The binder covers a largely nonpolar surface on a PqqD family protein from Paracoccaceae, made up of the face of several strands, a helical stretch and the loop that follows it.

Target sequence: MSKNKFEVPSESIVHEEFDGDLVILNLETGQYFGLNLTASLIWNALMQGASADSLASINGISSTLQSFITRLVDLGLVVETTSPGTQPDPVLKKSLEDASAAPDLEIYDDLSDLILADPIHDVDNAEGWPKMPGQS

The starting binder is a nanobody: QVQLQESGGGLVQPGGSLRLSCTASESTVIRIIMGWYRQISGKERELVARIFILIGETDYSDSVKGRFTITRDNTKNTVYLQMNSLKRGDTAVYYCNALILDRFIPSNIWGQGTQVTVSS

Predicted structure:
């Protein structure tokens, strides 16, 4: 397990909360991600600077944590830094200890089409939109 | 249901300035992109300017670059279009557009439009 902090790799990765539900948006790809409660708590711990190592001792997530963090890395949502991580906030740690579900996320990718689609291109002779931020 | 309220249109002489504003009525959605399109009489609606609300990145049509500036005030759910050095060719109905995410459902929302007339 990594002893280092994780961070988002670009300003185009943003998150919002709806009644405790976390949604992460990648504005470069147009993907967005709905995180369950356990996943949201892990994300918040990582954003506060907690290391994967520090979270690995938590009973409810010890067997699933590494695969979930690997999934976040593979999706381009976080990157490991060279800076040492910390322990999670005690309130957050207790919430993780009380969580009953494995961390999971759902992937939605229909936002890319809406960002790229000209909302007036219902007519046949229209051309496509400019590219999304950060795309070549 | 999200609604967009535009204001700031009107009649102005060539070389003059106007500022449009567009306020979104619903605060529980994620606003991804807001901006303006315009419809010049007899032509299709075209992009004028847009801003990615969460990161502040902007796009402009070539015809308005250097003359128009889009800005945001996220505390008021409002975007502004400052239109300077207005030309007769800028005469159009200007429509506010928002790409929103309502939990997991994205959609485009349009305003009613506001007339801008550049005339002597």
């Amino acid at each position: 397990m990594s002893k280092n902090k994780f961070e988002v790799p670009s300003e185009s990765i943003v998150h919002e909360e709806f009644d405790g539900d976390l949604v992460i948006l990648n504005l470069e790809t147009g993907q967005y991600f709905g995180l369950n409660l356990t996943a949201s708590l892990i994300w918040n711990a990582l954003m506060q600077g907690a290391s994967a190592d520090s979270l690995a001792s938590i009973n409810g997530i010890s067997s699933t944590l590494q695969s979930f963090i690997t999934r976040l890395v593979d999706l381009g949502l976080v990157v490991e830094t060279t800076s040492p991580g910390t322990q999670p906030d005690p309130v957050l740690k207790k919430s993780l200890e009380d969580a009953s579900a494995a961390p999971d996320l759902e992937i939605y990718d229909d936002l890319s089409d809406l960002i790229l689609a000209d909302p007036i291109h219902d007519v046949d002779n229209a051309e496509g939109w400019p590219k999304m931020p950060g795309q070549s | 249901q999200v609604q967009l309220q535009e204001s700031g249109g009107g009649l102005v002489q060539p070389g003059g300035s106007l500022r449009l504003s567009c306020t979104a009525s619903e605060s529980t959605v994620i606003r991804i992109i807001m901006g303006w399109y315009r419809q010049i009489s007899g032509k299709e609606r075209e992009l004028v300017a847009r801003i990615f609300i969460l990161i502040g990145e902007t796009d402009y049509s070539d015809s308005v670059k250097g003359r128009f500036t889009i800005t945001r005030d996220n505390t008021k759910n409002t975007v502004y279009l400052q239109m300077n050095s207005l030309k007769r060719g800028d005469t159009a109905v200007y429509y506010c557009n928002a790409l929103i995410l309502d939990r997991f459902i994205p959609s485009n929302i349009w305003g009613q439009g506001t007339q801008v007339t550049v005339s002597s």

Numbering is sequential along each chain and follows no antibody scheme. Every reported effect rests on how a structure-predicting model rates the interface, so structures and outcomes are computed, not measured. Each trial alters the incumbent, the best design so far, which is initially the starting nanobody.

Trial 1 substitutes I to K at position 30, I to L at 33, L to F at 101 and P to L at 106. The original residues rest, respectively, on target E16 and F18, on I115, on Y32, and on D110 and L114. The set is computed to be strongly unfavorable. No reliable complex emerges, and no single substitution can be blamed.

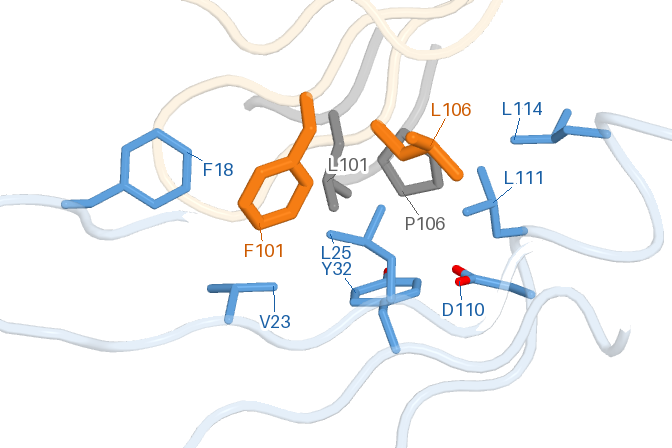
P106L and L101F, overlaid on the earlier pose near target Y32, D110 and L114, with old side chains gray, new ones orange and target residues blue. Here and below, any dashes link polar atoms that lie close in one sampled model; the text counts only contacts that most of the models share.

Trial 2 combines E to P at position 57, L to F at 101, I to L at 105 and N to D at 108. Binder L101 lies against target Y32, while the others only graze P133, Y32 and L114, respectively. This variant scores far below the incumbent. Its placement is uncertain, leaving no contacts to explain why.

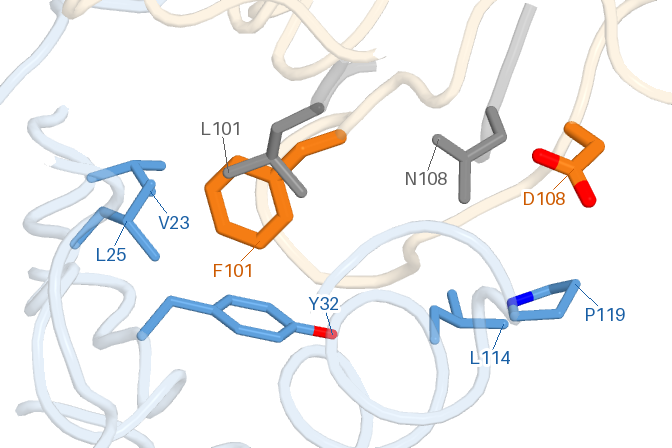
L101F and N108D near target L25, Y32 and L114.

Trial 3 changes I to F at position 32, a CDR1 site that meets target L25. The substitution is computed to be highly unfavorable, and the model finds no convincing pose. A rigid aromatic ring is probably too bulky for this spot.

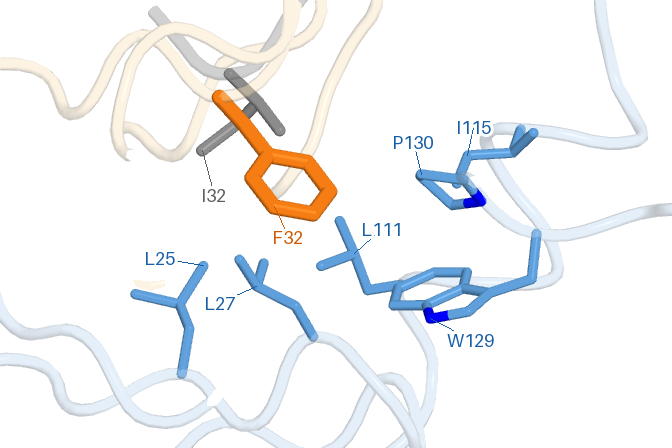
I32F among target L25, L27, L111 and I115.

Trial 4 pairs I to F at position 32 with R to Y at 103, where the isoleucine touches target L25 and the arginine lies along F18. The pair scores far below the incumbent, again without a dependable pose. The phenylalanine alone has that effect, so little is learned about the tyrosine.

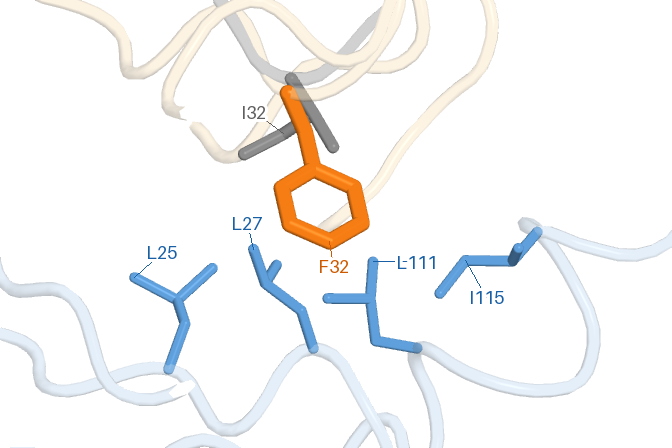
I32F beside target L25, L111 and I115.

Trial 5 makes I to M at position 55, N to S at 97, P to D at 106 and S to I at 107. Binder I55 contacts target L27, N97 has no stable partner, P106 sits on D110 and L114, and S107 brushes L114. The combination is computed to be very unfavorable and yields no trustworthy complex. An aspartate beside target D110 could be repelled, but that is not tested alone.

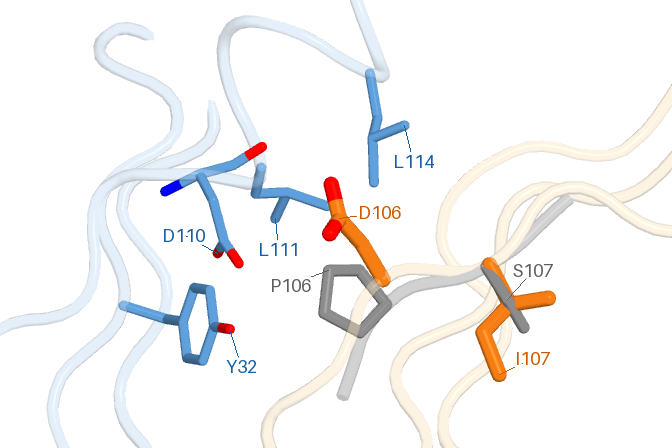
P106D and S107I, overlaid on the earlier pose near target D110 and L114.

Trial 6 introduces F to S at position 104 and N to V at 108. Binder F104 lies over target Y32, G34 and Y108 and makes a backbone hydrogen bond to Y32, while N108 skims L114. The result scores far below the incumbent, with no settled pose. Serine plausibly leaves a nonpolar hollow unfilled, though the valine may contribute.

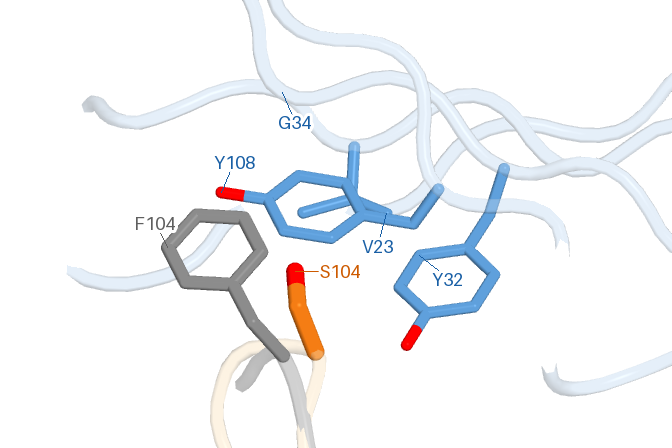
F104S facing target V23, Y32, G34 and Y108.

Trial 7 changes only P to N at position 106, over target D110 and L114. This is computed to be unfavorable. The asparagine hydrogen-bonds to target D110 and touches L111 but leaves L114. The new bond apparently does not repay the loss of proline's nonpolar contact and its restraint on CDR3.

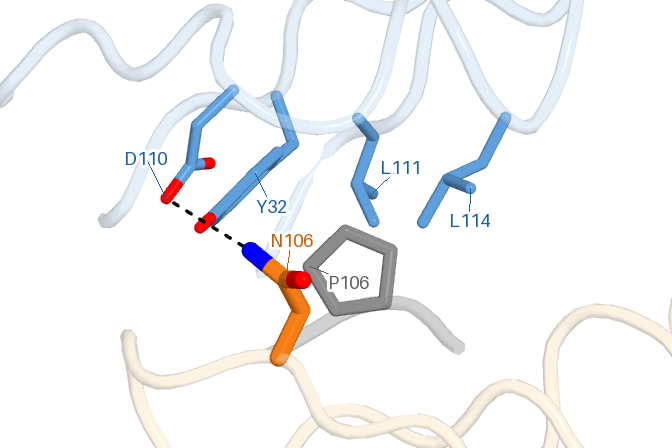
P106N near target D110, L111 and L114.

Trial 8 substitutes T to N at position 28, at the fringe of target F18, and F to L at 104, on Y32, G34 and Y108. The pair scores above the incumbent and replaces it. Binder N28 rests against target F18 and hydrogen-bonds to D19. Binder L104 keeps the backbone bond, stays on target Y32 and Y108, and reaches V23, while framework Y37 gains target I120. Either the polar contact or the leucine's fit could explain the gain.

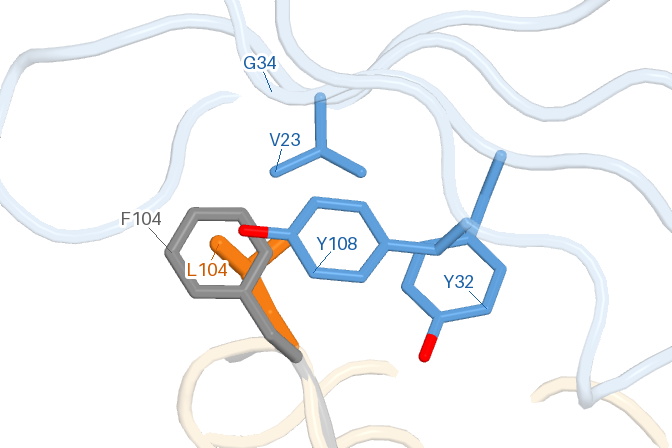
F104L among target V23, Y32, G34 and Y108.

Trial 9 changes L to Y at position 54, a CDR2 residue touching target V14 and E16. The effect is computed to be neutral, and the incumbent stays. Tyrosine keeps only V14, and in a shifted pose binder I32 meets target I115 and binder R103 forms a salt bridge with D19. Gains and losses may cancel.

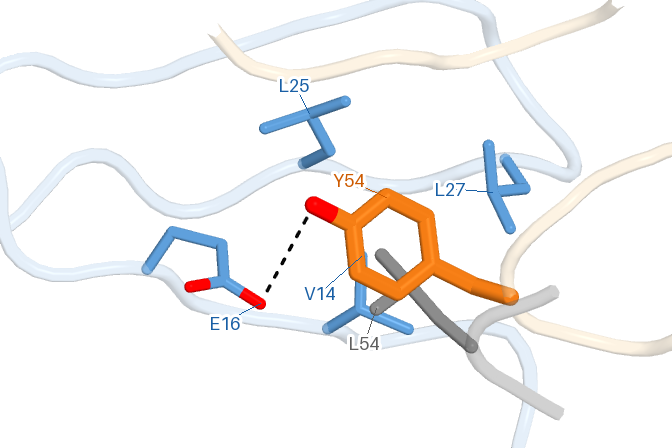
L54Y near target V14 and E16.

Trial 10 combines N to S at position 28, I to F at 30, D to E at 59 and D to H at 102. Binder N28 engages target F18 and D19, I30 lies on E16 and V23, and neither aspartate has a lasting contact. The variant scores below the incumbent. Binder F30 spreads across the target strands from V14 to L25, but S28 loses the D19 bond and, as the pose moves, P106 leaves D110. Those losses may outweigh the ring's broader coverage.

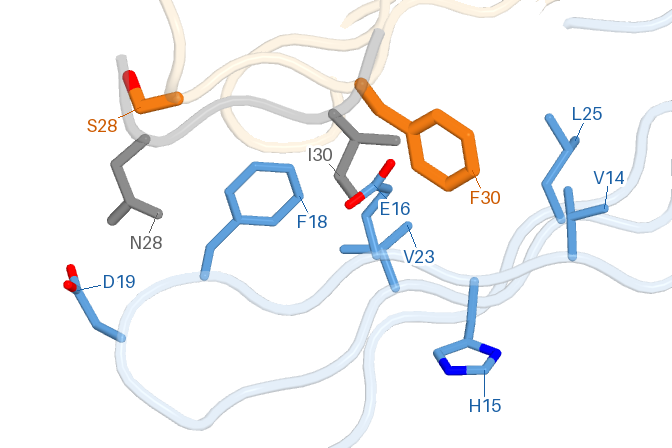
I30F and N28S over target V14, E16, F18, D19 and V23.

Trial 11 makes R to I at position 31, E to D at 57, S to G at 107 and N to Q at 108. Binder R31 and S107 have no steady partners, E57 is near the similarly charged target E11, and N108 grazes L114. The design scores about level with the incumbent and is not kept. The pose moves and binder Y37 loses target I120, but the substituted sites interact much as before, which probably explains the tie.

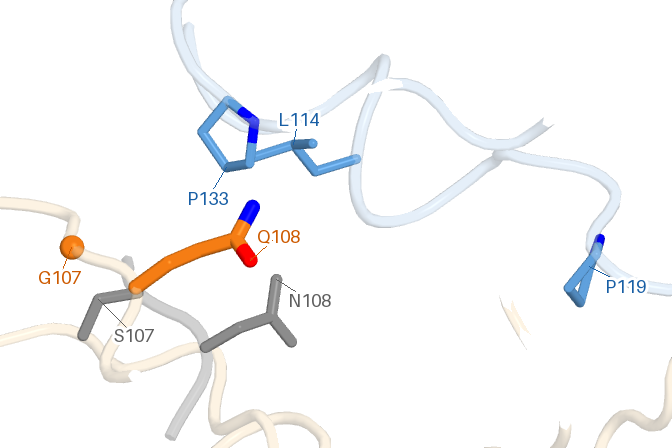
N108Q and S107G near target L114 and P119.

Trial 12 changes N to F at position 108, at the edge of target L114. The substitution is computed to be neutral and is set aside. In an adjusted pose the ring meets target L114, P119 and V123, and framework W110 reaches P130. The contacts do not explain why this added nonpolar coverage brings no gain.

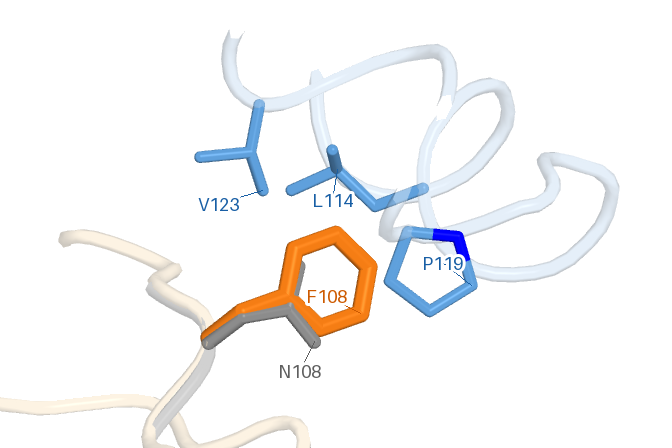
N108F near target L114, P119 and V123, with the old binder overlaid on the new pose.

Trial 13 introduces E to I at position 57, N to L at 97, R to V at 103 and L to W at 104. Binder E57 is near target E11, N97 has no regular partner, R103 lies on F18, and L104 covers V23, Y32 and Y108. The set scores far below the incumbent. Valine and tryptophan retain those contacts, but the binder shifts, separating its N28 from target F18, I32 from L111 and Y37 from I120. The large indole may displace it, although the cause is not isolated.

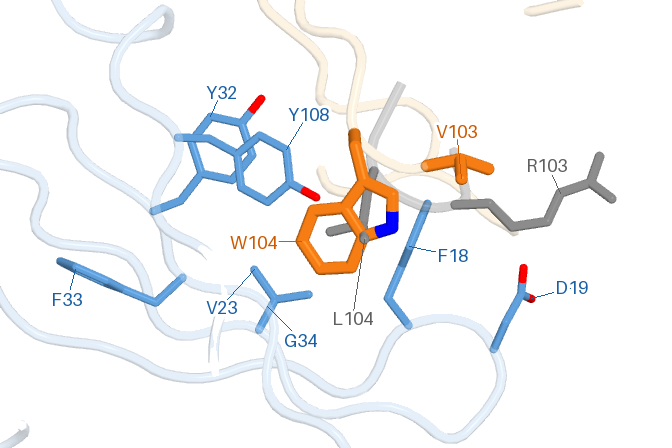
L104W and R103V near target F18, V23, Y32 and Y108.

Trial 14 substitutes I to V at position 32, F to I at 52, L to Y at 54 and N to F at 108. The outgoing residues touch, respectively, target L25 and L111, I115, V14 and E16, and, lightly, L114. The combination is computed to be favorable and becomes the incumbent. Binder V32 now meets target L25 and I115, I52 meets L27, Y54 holds V14, and F108 lies among L114, W129, P130 and M132. Binder N28 and R50 gain hydrogen bonds to the target backbone at E17 and L114. Since Y54 and F108 are each neutral alone, the smaller side chains at 32 and 52 may allow a new seating, or the substitutions may act together.

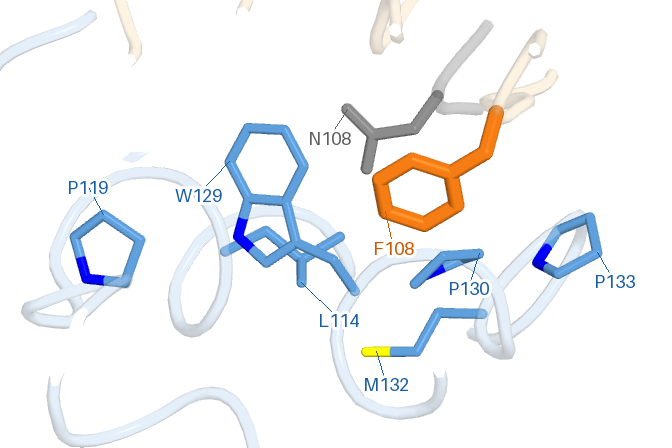
N108F among target L114, W129, P130 and M132.

Trial 15 changes L to F at position 101, where the leucine contacts target Y32 and L111. The variant scores above the incumbent and takes its place. The ring keeps both partners and adds target L25 and L114, while a shift brings binder I30 onto F18 and L25. Phenylalanine likely fills the space between the target's strands and helix more completely. Its poor showing in trials 1 and 2 may therefore reflect the accompanying substitutions or the earlier background.

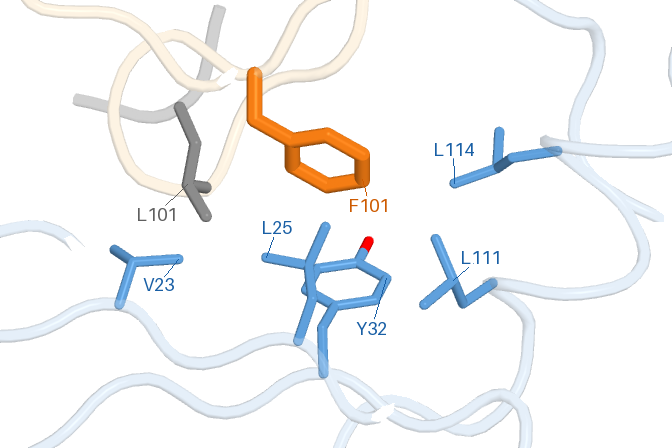
L101F between target L25, Y32, L111 and L114.

Trial 16 makes R to L at position 50, F to M at 101, P to M at 106 and F to Y at 108. Binder R50 hydrogen-bonds to the backbone of target I115, F101 spans L25, Y32, L111 and L114, P106 rests on L114, and F108 covers A117, P119, V123 and P130. The set is computed to be strongly unfavorable. Binder L50 reaches target P119 and I120 but cannot make the side-chain hydrogen bond. Binder M101 retains only target Y32, M106 moves to L111, and Y108 moves to M132. Disturbing several anchors together probably accounts for the drop.

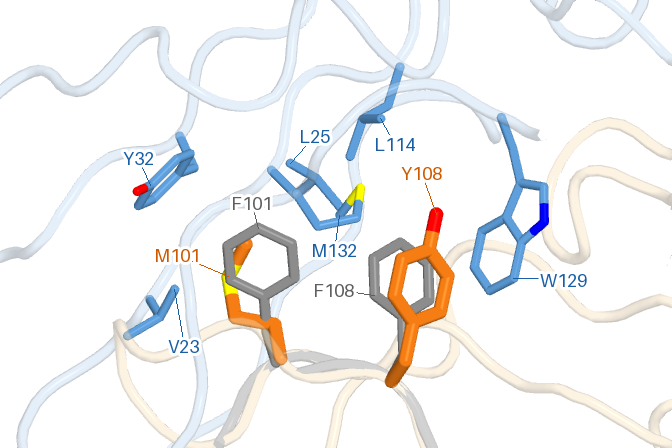
F108Y and F101M near target L25, Y32, L114 and M132, with the old binder overlaid on the new pose.

The best design is that of trial 15, which also carries the substitutions of trials 8 and 14. It scores far above the start and has a confidently predicted interface: QVQLQESGGGLVQPGGSLRLSCTASESNVIRVIMGWYRQISGKERELVARIIIYIGETDYSDSVKGRFTITRDNTKNTVYLQMNSLKRGDTAVYYCNALIFDRLIPSFIWGQGTQVTVSS

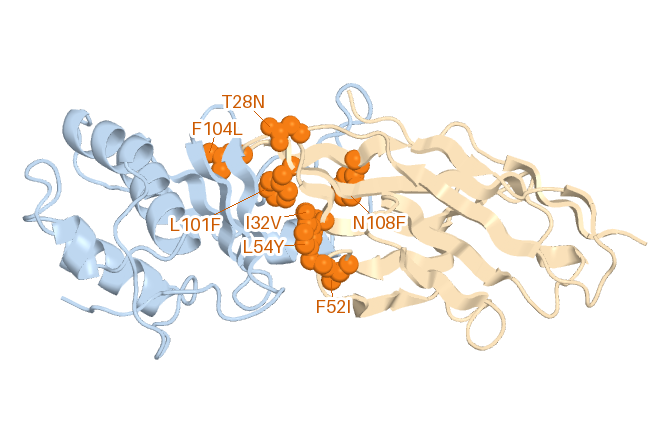
The final complex, with the target pale blue, the binder pale orange and side chains that differ from the start as orange spheres.

Against this target, the predictions favor a nonpolar core of carefully sized side chains. CDR3 carries much of it: phenylalanine at 101 bridges target L25, Y32, L111 and L114, leucine at 104 covers V23, Y32 and Y108, and proline at 106 and leucine at 99 rest on L114. In CDR1, aliphatic residues suit position 30, on the target strands, and positions 32 and 33, on target I115. Binder F108, Y37 and W110 cover the target loop around P119, although F108 brings no gain alone.

The favored design surrounds this core with polar contacts: binder N28 bonds to the backbone of target E17, R50 bonds to that of I115, and R103 pairs with D19. The predictions argue most directly against phenylalanine at 32 and asparagine in place of P106. With less certainty, since these appear only in combinations, they also disfavor serine or tryptophan at 104, methionine at 101 and removal of R50.